A proline sits in a loop of the archaeal 30S ribosomal protein S15, next to a methionine and just ahead of a run of charged residues. Together with a neighbouring loop, it presents a surface that mixes nonpolar side chains, acidic groups and exposed backbone. A nanobody directed at this surface was mutated in successive variants, each made from and compared with the best design so far, called the template. All structures and effects described here came from a structure prediction model, and real binding may differ.

The target sequence was: MARRKFKRRGGPGRSRPRTQTPRTAMLNLHRLGSFKYDLREILNASPMDKDTIPTVVANIIAKASRVSINDTKEYIRDIHKQGVIDKIAADDSCTLLDRYSKWR

The starting nanobody, numbered sequentially rather than by an antibody scheme, was: QVQLVESGGGLVQPGGSLRLSCAASGRNISDRTLNWVRQPPGKGLEWVSGIFGNGNTTTYADSVEGRFTIIRDNDKKMVYLQMTSLKTEDTAVYYCARTLPDGLGFAYEGQGTQVTVSS

A model of the two together, with the target as the first chain:
């Protein structure tokens, strides 16, 4: 029997870009390598399914570098509310984003 | 191959309690997140609760937090949803589901189990 699947509306990728203000906080791309390693450490230590980690890392980096820190935090909250990531890893990832942010 | 079979649904009055069961089998099922999702009449599927592979860490939708408890027994390969303080809004077909590998949705195979909360 074929598996039935659905995707939740209002989950990852729902946020709109916020690139028009000079005070939008973004991921500091000079520190991208360190950010990526620290983020992977947080997620690998968490109980989340290991095969979802590469996608979550890619989505966080894409939003934080192209949209904003605030929109990325909203994405993390959304995937927490969908049971993808636990509260501790979600909070730690949000704190990590603040540490690696800069104003544009 | 993973198989998920739901049972334990029924008719219950508002304020009542019910325990749903999911028999889970397949390779590496104990290391995977397992979820309850539900479909209210005439509505789409919504996520209810999840339990990660470590068996200790649980997540709940805001609408059920404090009323529902997800429990996992890896020895018996069972996942349960203990529901209390049931409301008419909890009326739905409940499915046991895995998180999809991309983390953006759920896979379920069972027929589900009907929960009806009515006076």
């Amino acid at each position: 029997m074929a598996r039935r699947k659905f995707k939740r509306r209002g989950g990852p990728g729902r946020s709109r870009p916020r690139t028009q203000t000079p005070r939008t906080a973004m991921l500091n791309l000079h520190r991208l390598g360190s950010f990526k390693y620290d983020l992977r450490e947080i997620l690998n230590a968490s109980p989340m399914d290991k095969d979802t980690i590469p996608t979550v890392v890619a989505n966080i980096i894409a939003k934080a570098s192209r949209v904003s820190i605030n929109d990325t935090k909203e994405y993390i909250r959304d995937i927490h509310k969908q049971g993808v990531i636990d509260k501790i890893a979600a909070d730690d990832s949000c704190t990590l984003l603040d540490r690696y942010s800069k104003w544009r | 191959q993973v198989q998920l079979v739901e049972s334990g649904g029924g008719l219950v009055q508002p304020g009542g309690s019910l325990r749903l069961s999911c028999a889970a089998s397949g390779r590496n099922i104990s290391d995977r997140t397992l979820n309850w999702v539900r479909q209210p009449p005439g509505k789409g599927l919504e996520w209810v609760s999840g339990i990660f592979g470590n068996g200790n860490t649980t997540t709940y939708a805001d609408s059920v937090e404090g009323r529902f408890t997800i429990i996992r027994d890896n020895d018996k390969k069972m996942v349960y949803l203990q529901m209390t303080s049931l409301k008419t809004e909890d009326t739905a077909v409940y499915y046991c589901a895995r998180t999809l590998p991309d983390g953006l949705g759920f896979a379920y195979e069972g027929q589900g189990t009907q929960v009806t909360v009515s006076s």

In the starting model, binder F52 lay against the proline, target P47, and reached across both loops, with binder N54 and T57 alongside. Binder R32 and T33 engaged target D51 and D49, respectively, and binder W47 covered target K81 to G83. Several other binder residues met the target's N-terminal segment, from R3 to F6.

The first variant combined F52G, P101A and Y108M. Binder F52 had packed against target P47, M48, V84, I85 and D86, P101 had grazed target D51 and T52, and Y108 had held target R4 and F6. Computed binding fell sharply, and the model could no longer place the nanobody with confidence. Losing aromatic surface was a plausible cause, though no single mutation could be blamed.

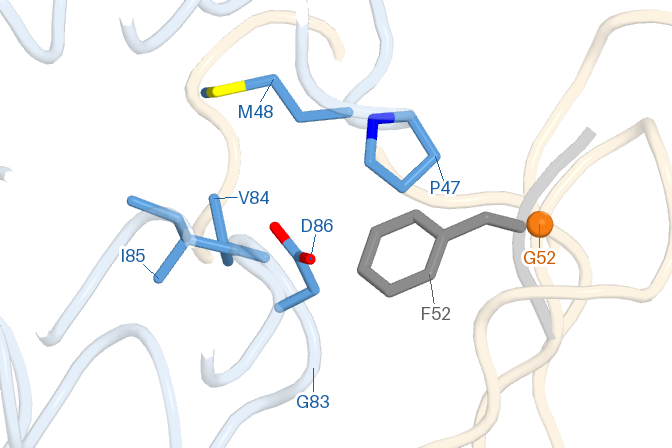
F52G laid onto the template's pose near target P47, M48 and G83 to D86, with the old side chain gray, the new residue orange and target residues blue. In every panel, a dashed line is a polar contact in that particular model; the text goes by what most predictions agree on, which may be fewer bonds.

F52N alone exchanged the ring spanning those target loops for a small amide. The modelled interaction became much weaker, again without a reliable pose. This isolated position 52 and suggested that its broad nonpolar face anchored the complex.

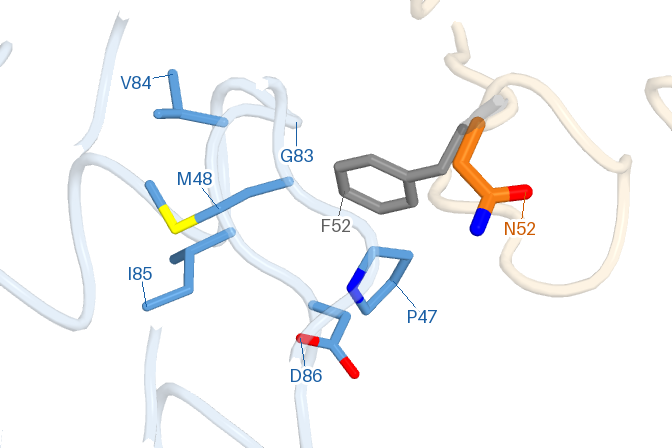
F52N laid onto the template's pose beside target P47, M48 and G83 to D86.

R98W replaced a binder arginine that lay close to the like charge of target R3. Computed binding was essentially unchanged, and the mutation was not kept. The tryptophan found no lasting partner, and the repulsion it removed had probably cost little.

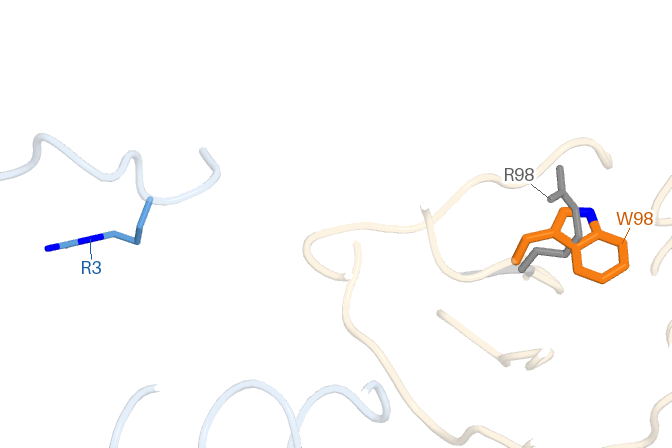
R98W with target R3.

N54D placed a negative charge on a binder residue that rested against target P47. The modelled interaction got stronger, and this variant became the template. The aspartate still lay on the proline, but the pose shifted and binder F106 came against target Q82. The local contacts did not explain the gain, which may have come from the repositioning.

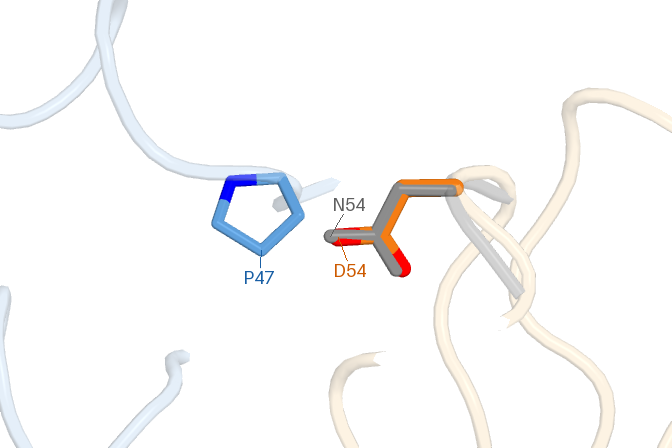
N54D beside target P47.

R32K and F106Y came next. In the template, binder R32 formed salt bridges with target D49 and D51, while F106 leaned on target Q82. Computed binding went up, and both mutations were carried forward. As the pose moved again, K32 kept the bridge to target D51. Y106 hydrogen-bonded to the backbone of target Q82 and F6 and packed against target F6 and R8. A hydroxyl lets an aromatic ring add polar contacts, which may have helped, but its share could not be separated from the lysine's.

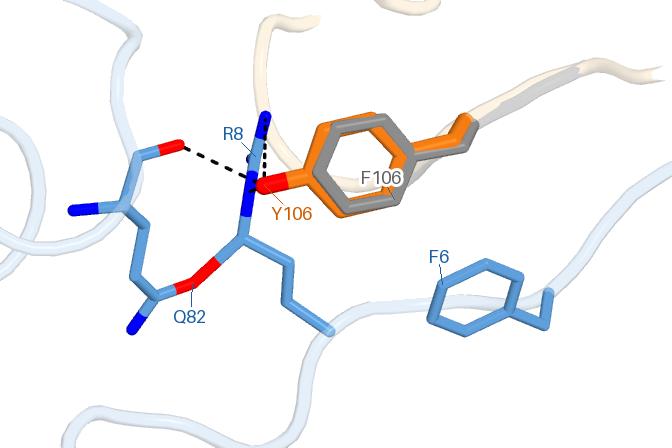
F106Y with target F6, R8 and Q82, the old binder laid onto the new pose.

G53Q and G105Y added side chains where binder glycines had only brushed the target, the former at P47 and the latter at F6 to R8. A large drop in computed binding followed. Q53 made only glancing contact, Y105 settled on target K5 to K7, and binder D54 lost its packing on target P47. Added bulk or reduced backbone freedom at either position could have been responsible.

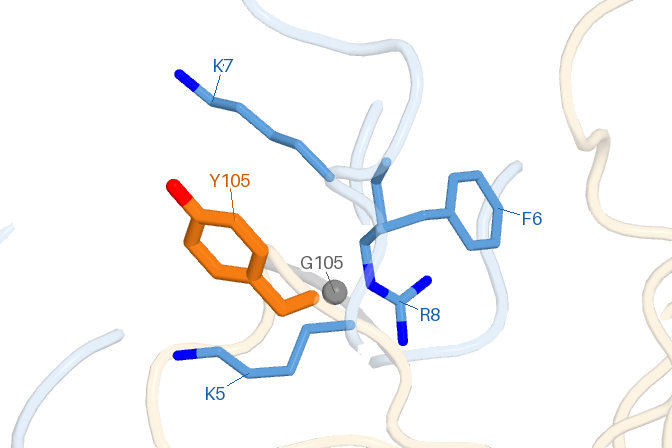
G105Y with target K5, F6, K7 and R8.

Another variant brought together G53R, G103I and A107D. Binder G53 had skimmed target P47, the G103 backbone had hydrogen-bonded to target R8, and A107 had scarcely reached target R4 and K5. The modelled interaction strengthened, and all three entered the template. R53 hydrogen-bonded to the backbone of target S46, P47 and M48, I103 packed against target T52, T55 and V84, and D107 had no stable partner. Binder E65 also gained a salt bridge to target K81. Arginine's donors suit exposed carbonyls, and isoleucine suits methyl-bearing side chains, so either or both may have contributed.

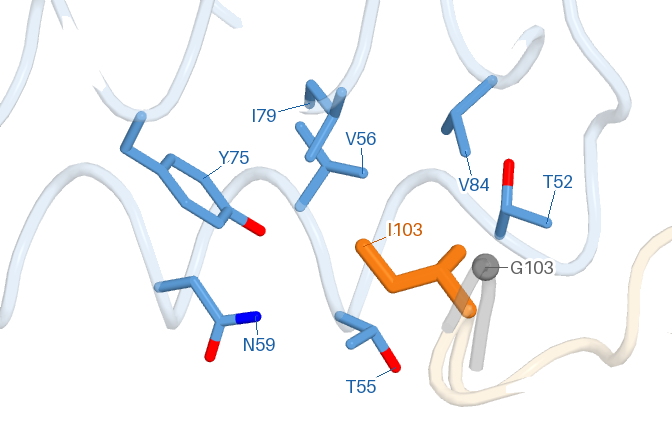
G103I among target T52, T55, V56, N59, Y75, I79 and V84.

T33N, D102H and I103N were then made together. Binder T33 had hydrogen-bonded to target D49, D102 had lightly touched target T55, and I103 had covered target T52, T55 and V84. Computed binding went down. N33 reached the backbone of target D49, G83 and V84, H102 remained marginal, and N103 made no steady contact. The new hydrogen bonds perhaps failed to repay the lost nonpolar packing.

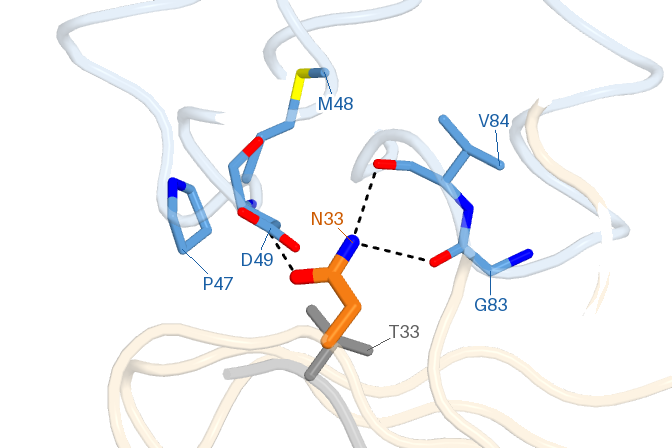
T33N with target P47, M48, D49, G83 and V84.

D54I and Y106Q altered a binder aspartate at the edge of target P47 and the tyrosine bonded to the backbone of target Q82. The result was a far weaker modelled interaction. I54 packed on the proline, but Q106 hardly reached target Q82, and binder R53 lost its hold on target S46 and P47. The isoleucine may have displaced the arginine, although loss of the tyrosine's bond was also a credible cause.

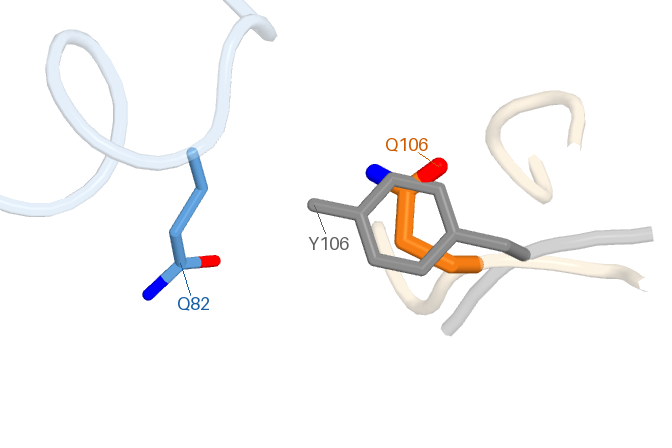
Y106Q beside target Q82.

N56R lengthened a binder side chain that had no persistent contact with the target. Computed binding stayed about level, and the template was retained. The arginine found no partner either, as would be expected of a position facing solvent.

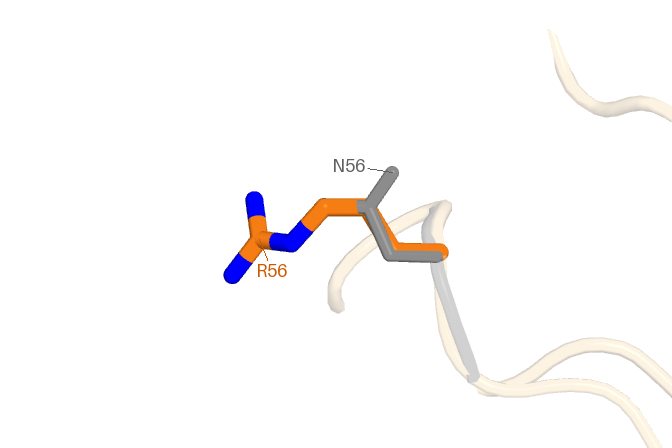
N56R, the old binder laid onto the new pose, with no target residue near enough to draw.

T33K, T57L and P101N changed the binder residues that had, respectively, hydrogen-bonded to target D49, packed against target P47 and D86, and rested on target D51. Computed binding dropped steeply, and no dependable pose emerged. Lysine might seem a natural partner for an aspartate, but it may have been too long for the threonine's place. The other mutations could equally have done the damage.

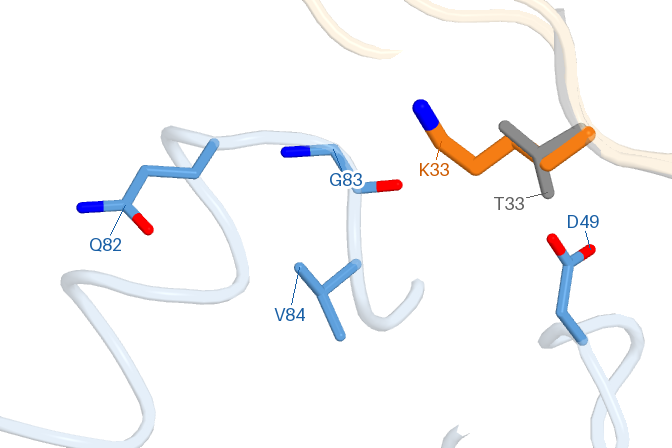
T33K laid onto the template's pose near target D49, Q82, G83 and V84.

F52Y added just a hydroxyl to the binder ring lying on target P47, M48 and V84 to D86. The modelled interaction weakened greatly. The tyrosine hydrogen-bonded to the backbone of target G83, I85 and D86 but no longer packed on target V84 and I85, and the bridge from binder E65 to target K81 disappeared. As with asparagine, a polar group seemed a poor exchange for a close nonpolar fit, even when it found partners.

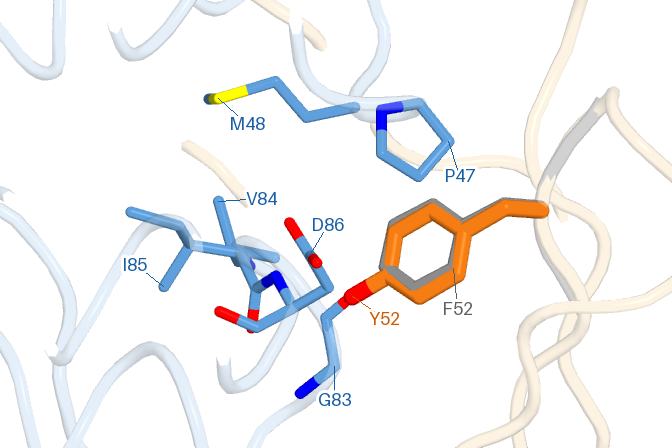
F52Y with target P47, M48 and G83 to D86, the old binder laid onto the new pose.

R53T and I103W shortened the binder residue bonded to the backbone of target S46 to M48 and enlarged the one on target T52, T55 and V84. Computed binding went down by a wide margin. T53 bonded only to target P47, and W103 lay against target K7 instead of the isoleucine's patch. Binder D62 also lost a salt bridge with target K81. Threonine was probably too short for its site, and tryptophan may have been too large.

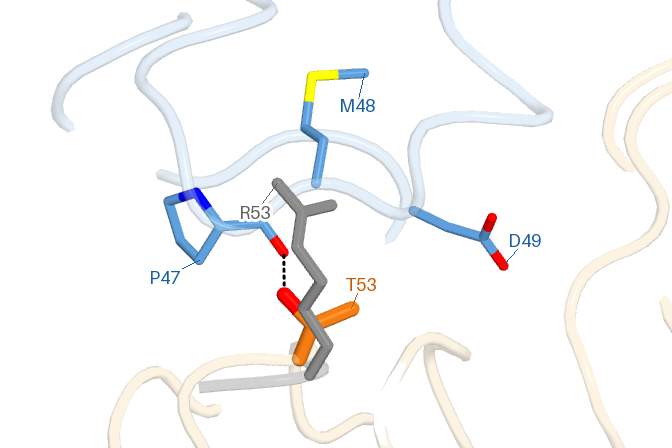
R53T with target P47, M48 and D49, the old binder laid onto the new pose.

P101D put a carboxylate where the binder's proline had rested on target D51. This weakened the modelled interaction. Although its backbone bonded to target T55, D101 sat near the like charge of target D51, and binder T33 lost its hydrogen bonding to target D49. Repulsion likely unsettled the contacts along this acidic stretch.

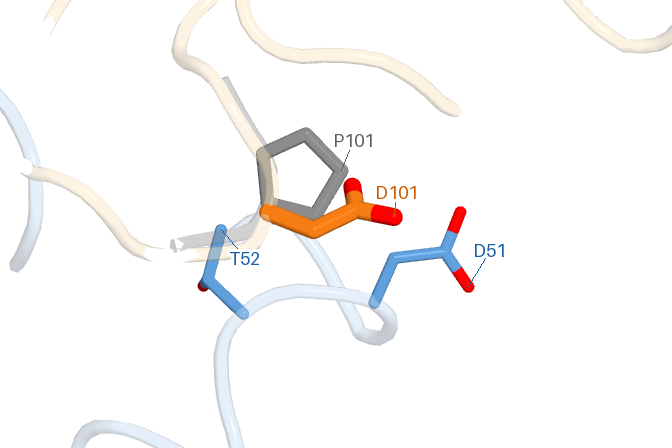
P101D beside target D51 and T52.

T59V and T99F made two binder threonines more hydrophobic. T59 had been in slight contact with target H80, G83 and I85, and T99 with target D49, T52, G83 and V84. Computed binding declined. V59 packed on target H80 and F99 on target V84, while binder I103 came away from target T52 and V84. The new ring appeared to compete for surface that was already in use.

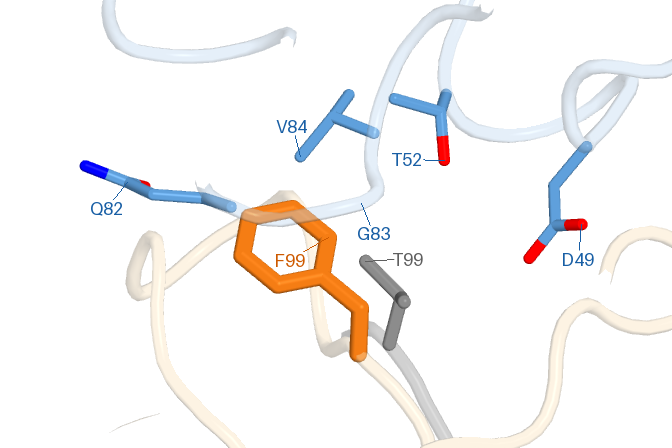
T99F with target D49, T52, Q82, G83 and V84.

T99Y and P101H placed rings at the same lightly engaged binder threonine and at the proline on target D51. The modelled interaction was much weaker. Y99 took up target V84 and H101 lay on target D51 and T52, while binder I103 lost target T52 and V84 and binder E65 lost its salt bridge. Crowding of the isoleucine was again a likely factor.

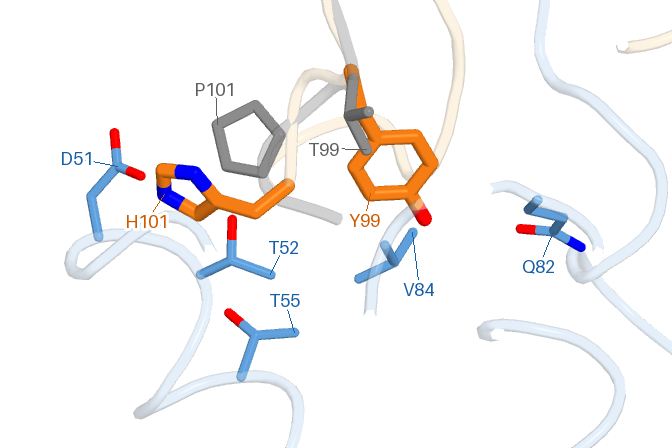
P101H and T99Y with target D51, T52, T55, Q82 and V84, the old binder laid onto the new pose.

R53T with T99R removed the binder arginine along target S46 to M48 and introduced one where threonine had only grazed the two target loops. Computed binding fell a long way. In a shifted pose, T53 held only target P47, while R99 bonded to the backbone of target Q82 and packed on target Q82 and V84. Binder W47 lost its own bond to that backbone. The result fitted both a need for reach at position 53 and limited room at 99, without distinguishing them.

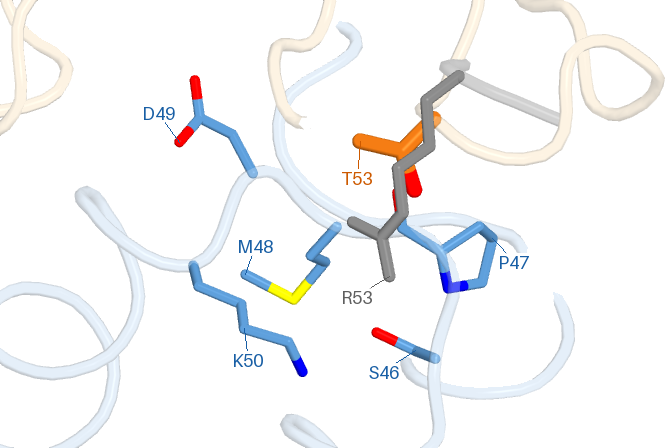
R53T with target S46, P47, M48, D49 and K50.

K32T, N35T and F52V were combined in one variant. Binder K32 had paired with target D51, N35 had just reached target Q82 and G83, and F52 had spanned both target loops. The modelled interaction became far weaker, leaving the nanobody's placement uncertain. Valine, though nonpolar, probably could not cover the ring's footprint, and the missing lysine charge may have added to the loss.

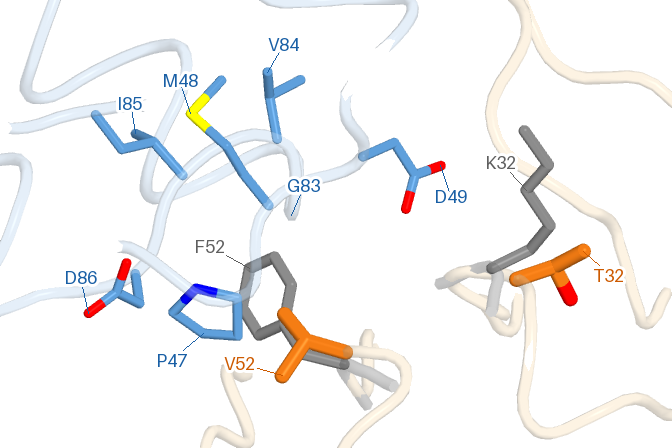
F52V and K32T laid onto the template's pose near target P47 to D49 and G83 to D86.

T57I exchanged a hydroxyl for extra hydrocarbon in a binder residue lying against target P47 and D86. Computed binding went down. The isoleucine kept only the proline contact, and as the pose shifted, binder E65 parted from target K81 and binder I103 from target T52 and V84. A small, partly polar side chain seemed better suited to a place between a proline and a carboxylate.

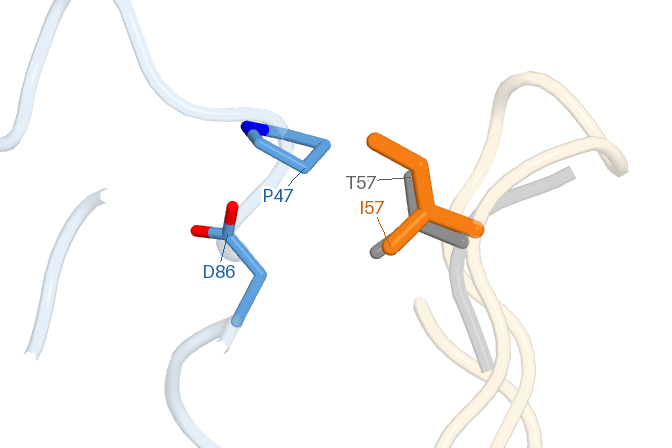
T57I with target P47 and D86.

The best design overall carried R32K, G53R, N54D, G103I, F106Y and A107D. Its computed binding was far stronger than that of the starting nanobody, and its interface was predicted with confidence.

Its sequence was: QVQLVESGGGLVQPGGSLRLSCAASGRNISDKTLNWVRQPPGKGLEWVSGIFRDGNTTTYADSVEGRFTIIRDNDKKMVYLQMTSLKTEDTAVYYCARTLPDILGYDYEGQGTQVTVSS

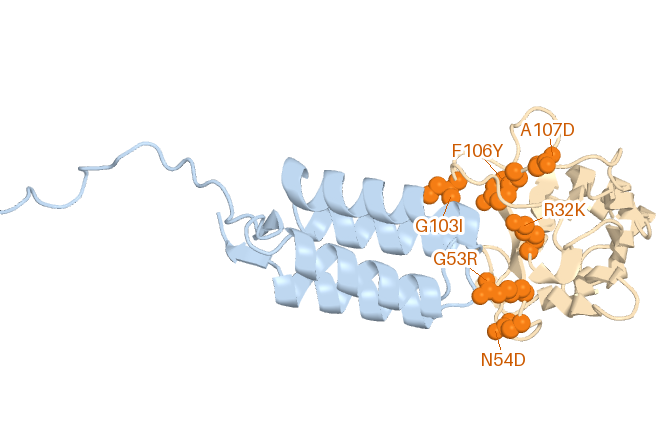
The whole final complex, with the target pale blue, the binder pale orange and the side chains that differ from the start as orange spheres.

The predictions favored a binder built around a phenylalanine at position 52, lying across target P47, M48 and V84 to D86. Beside it they favored a long hydrogen-bond donor, R53, for the backbone of target S46 to M48, and a medium-sized aliphatic residue, I103, for target T52, T55 and V84, although neither was tested alone. Aspartate was preferred to asparagine at binder position 54, for reasons the contacts left unclear. Around this core, the target's acidic D49, D51 and D86 were met by binder K32 and the compact T33, P101 and T57. Binder W47 and Y106 bonded to the backbone of target Q82, and binder D62 and E65 paired with target K81.

Computed binding suffered with a smaller or more polar residue at binder position 52, a negative charge at 101 or an isoleucine at 57, and in every variant with a bulky residue at 99. On this surface, the predictions repeatedly favored keeping the established packing over adding hydrogen bonds or bulk that displaced it.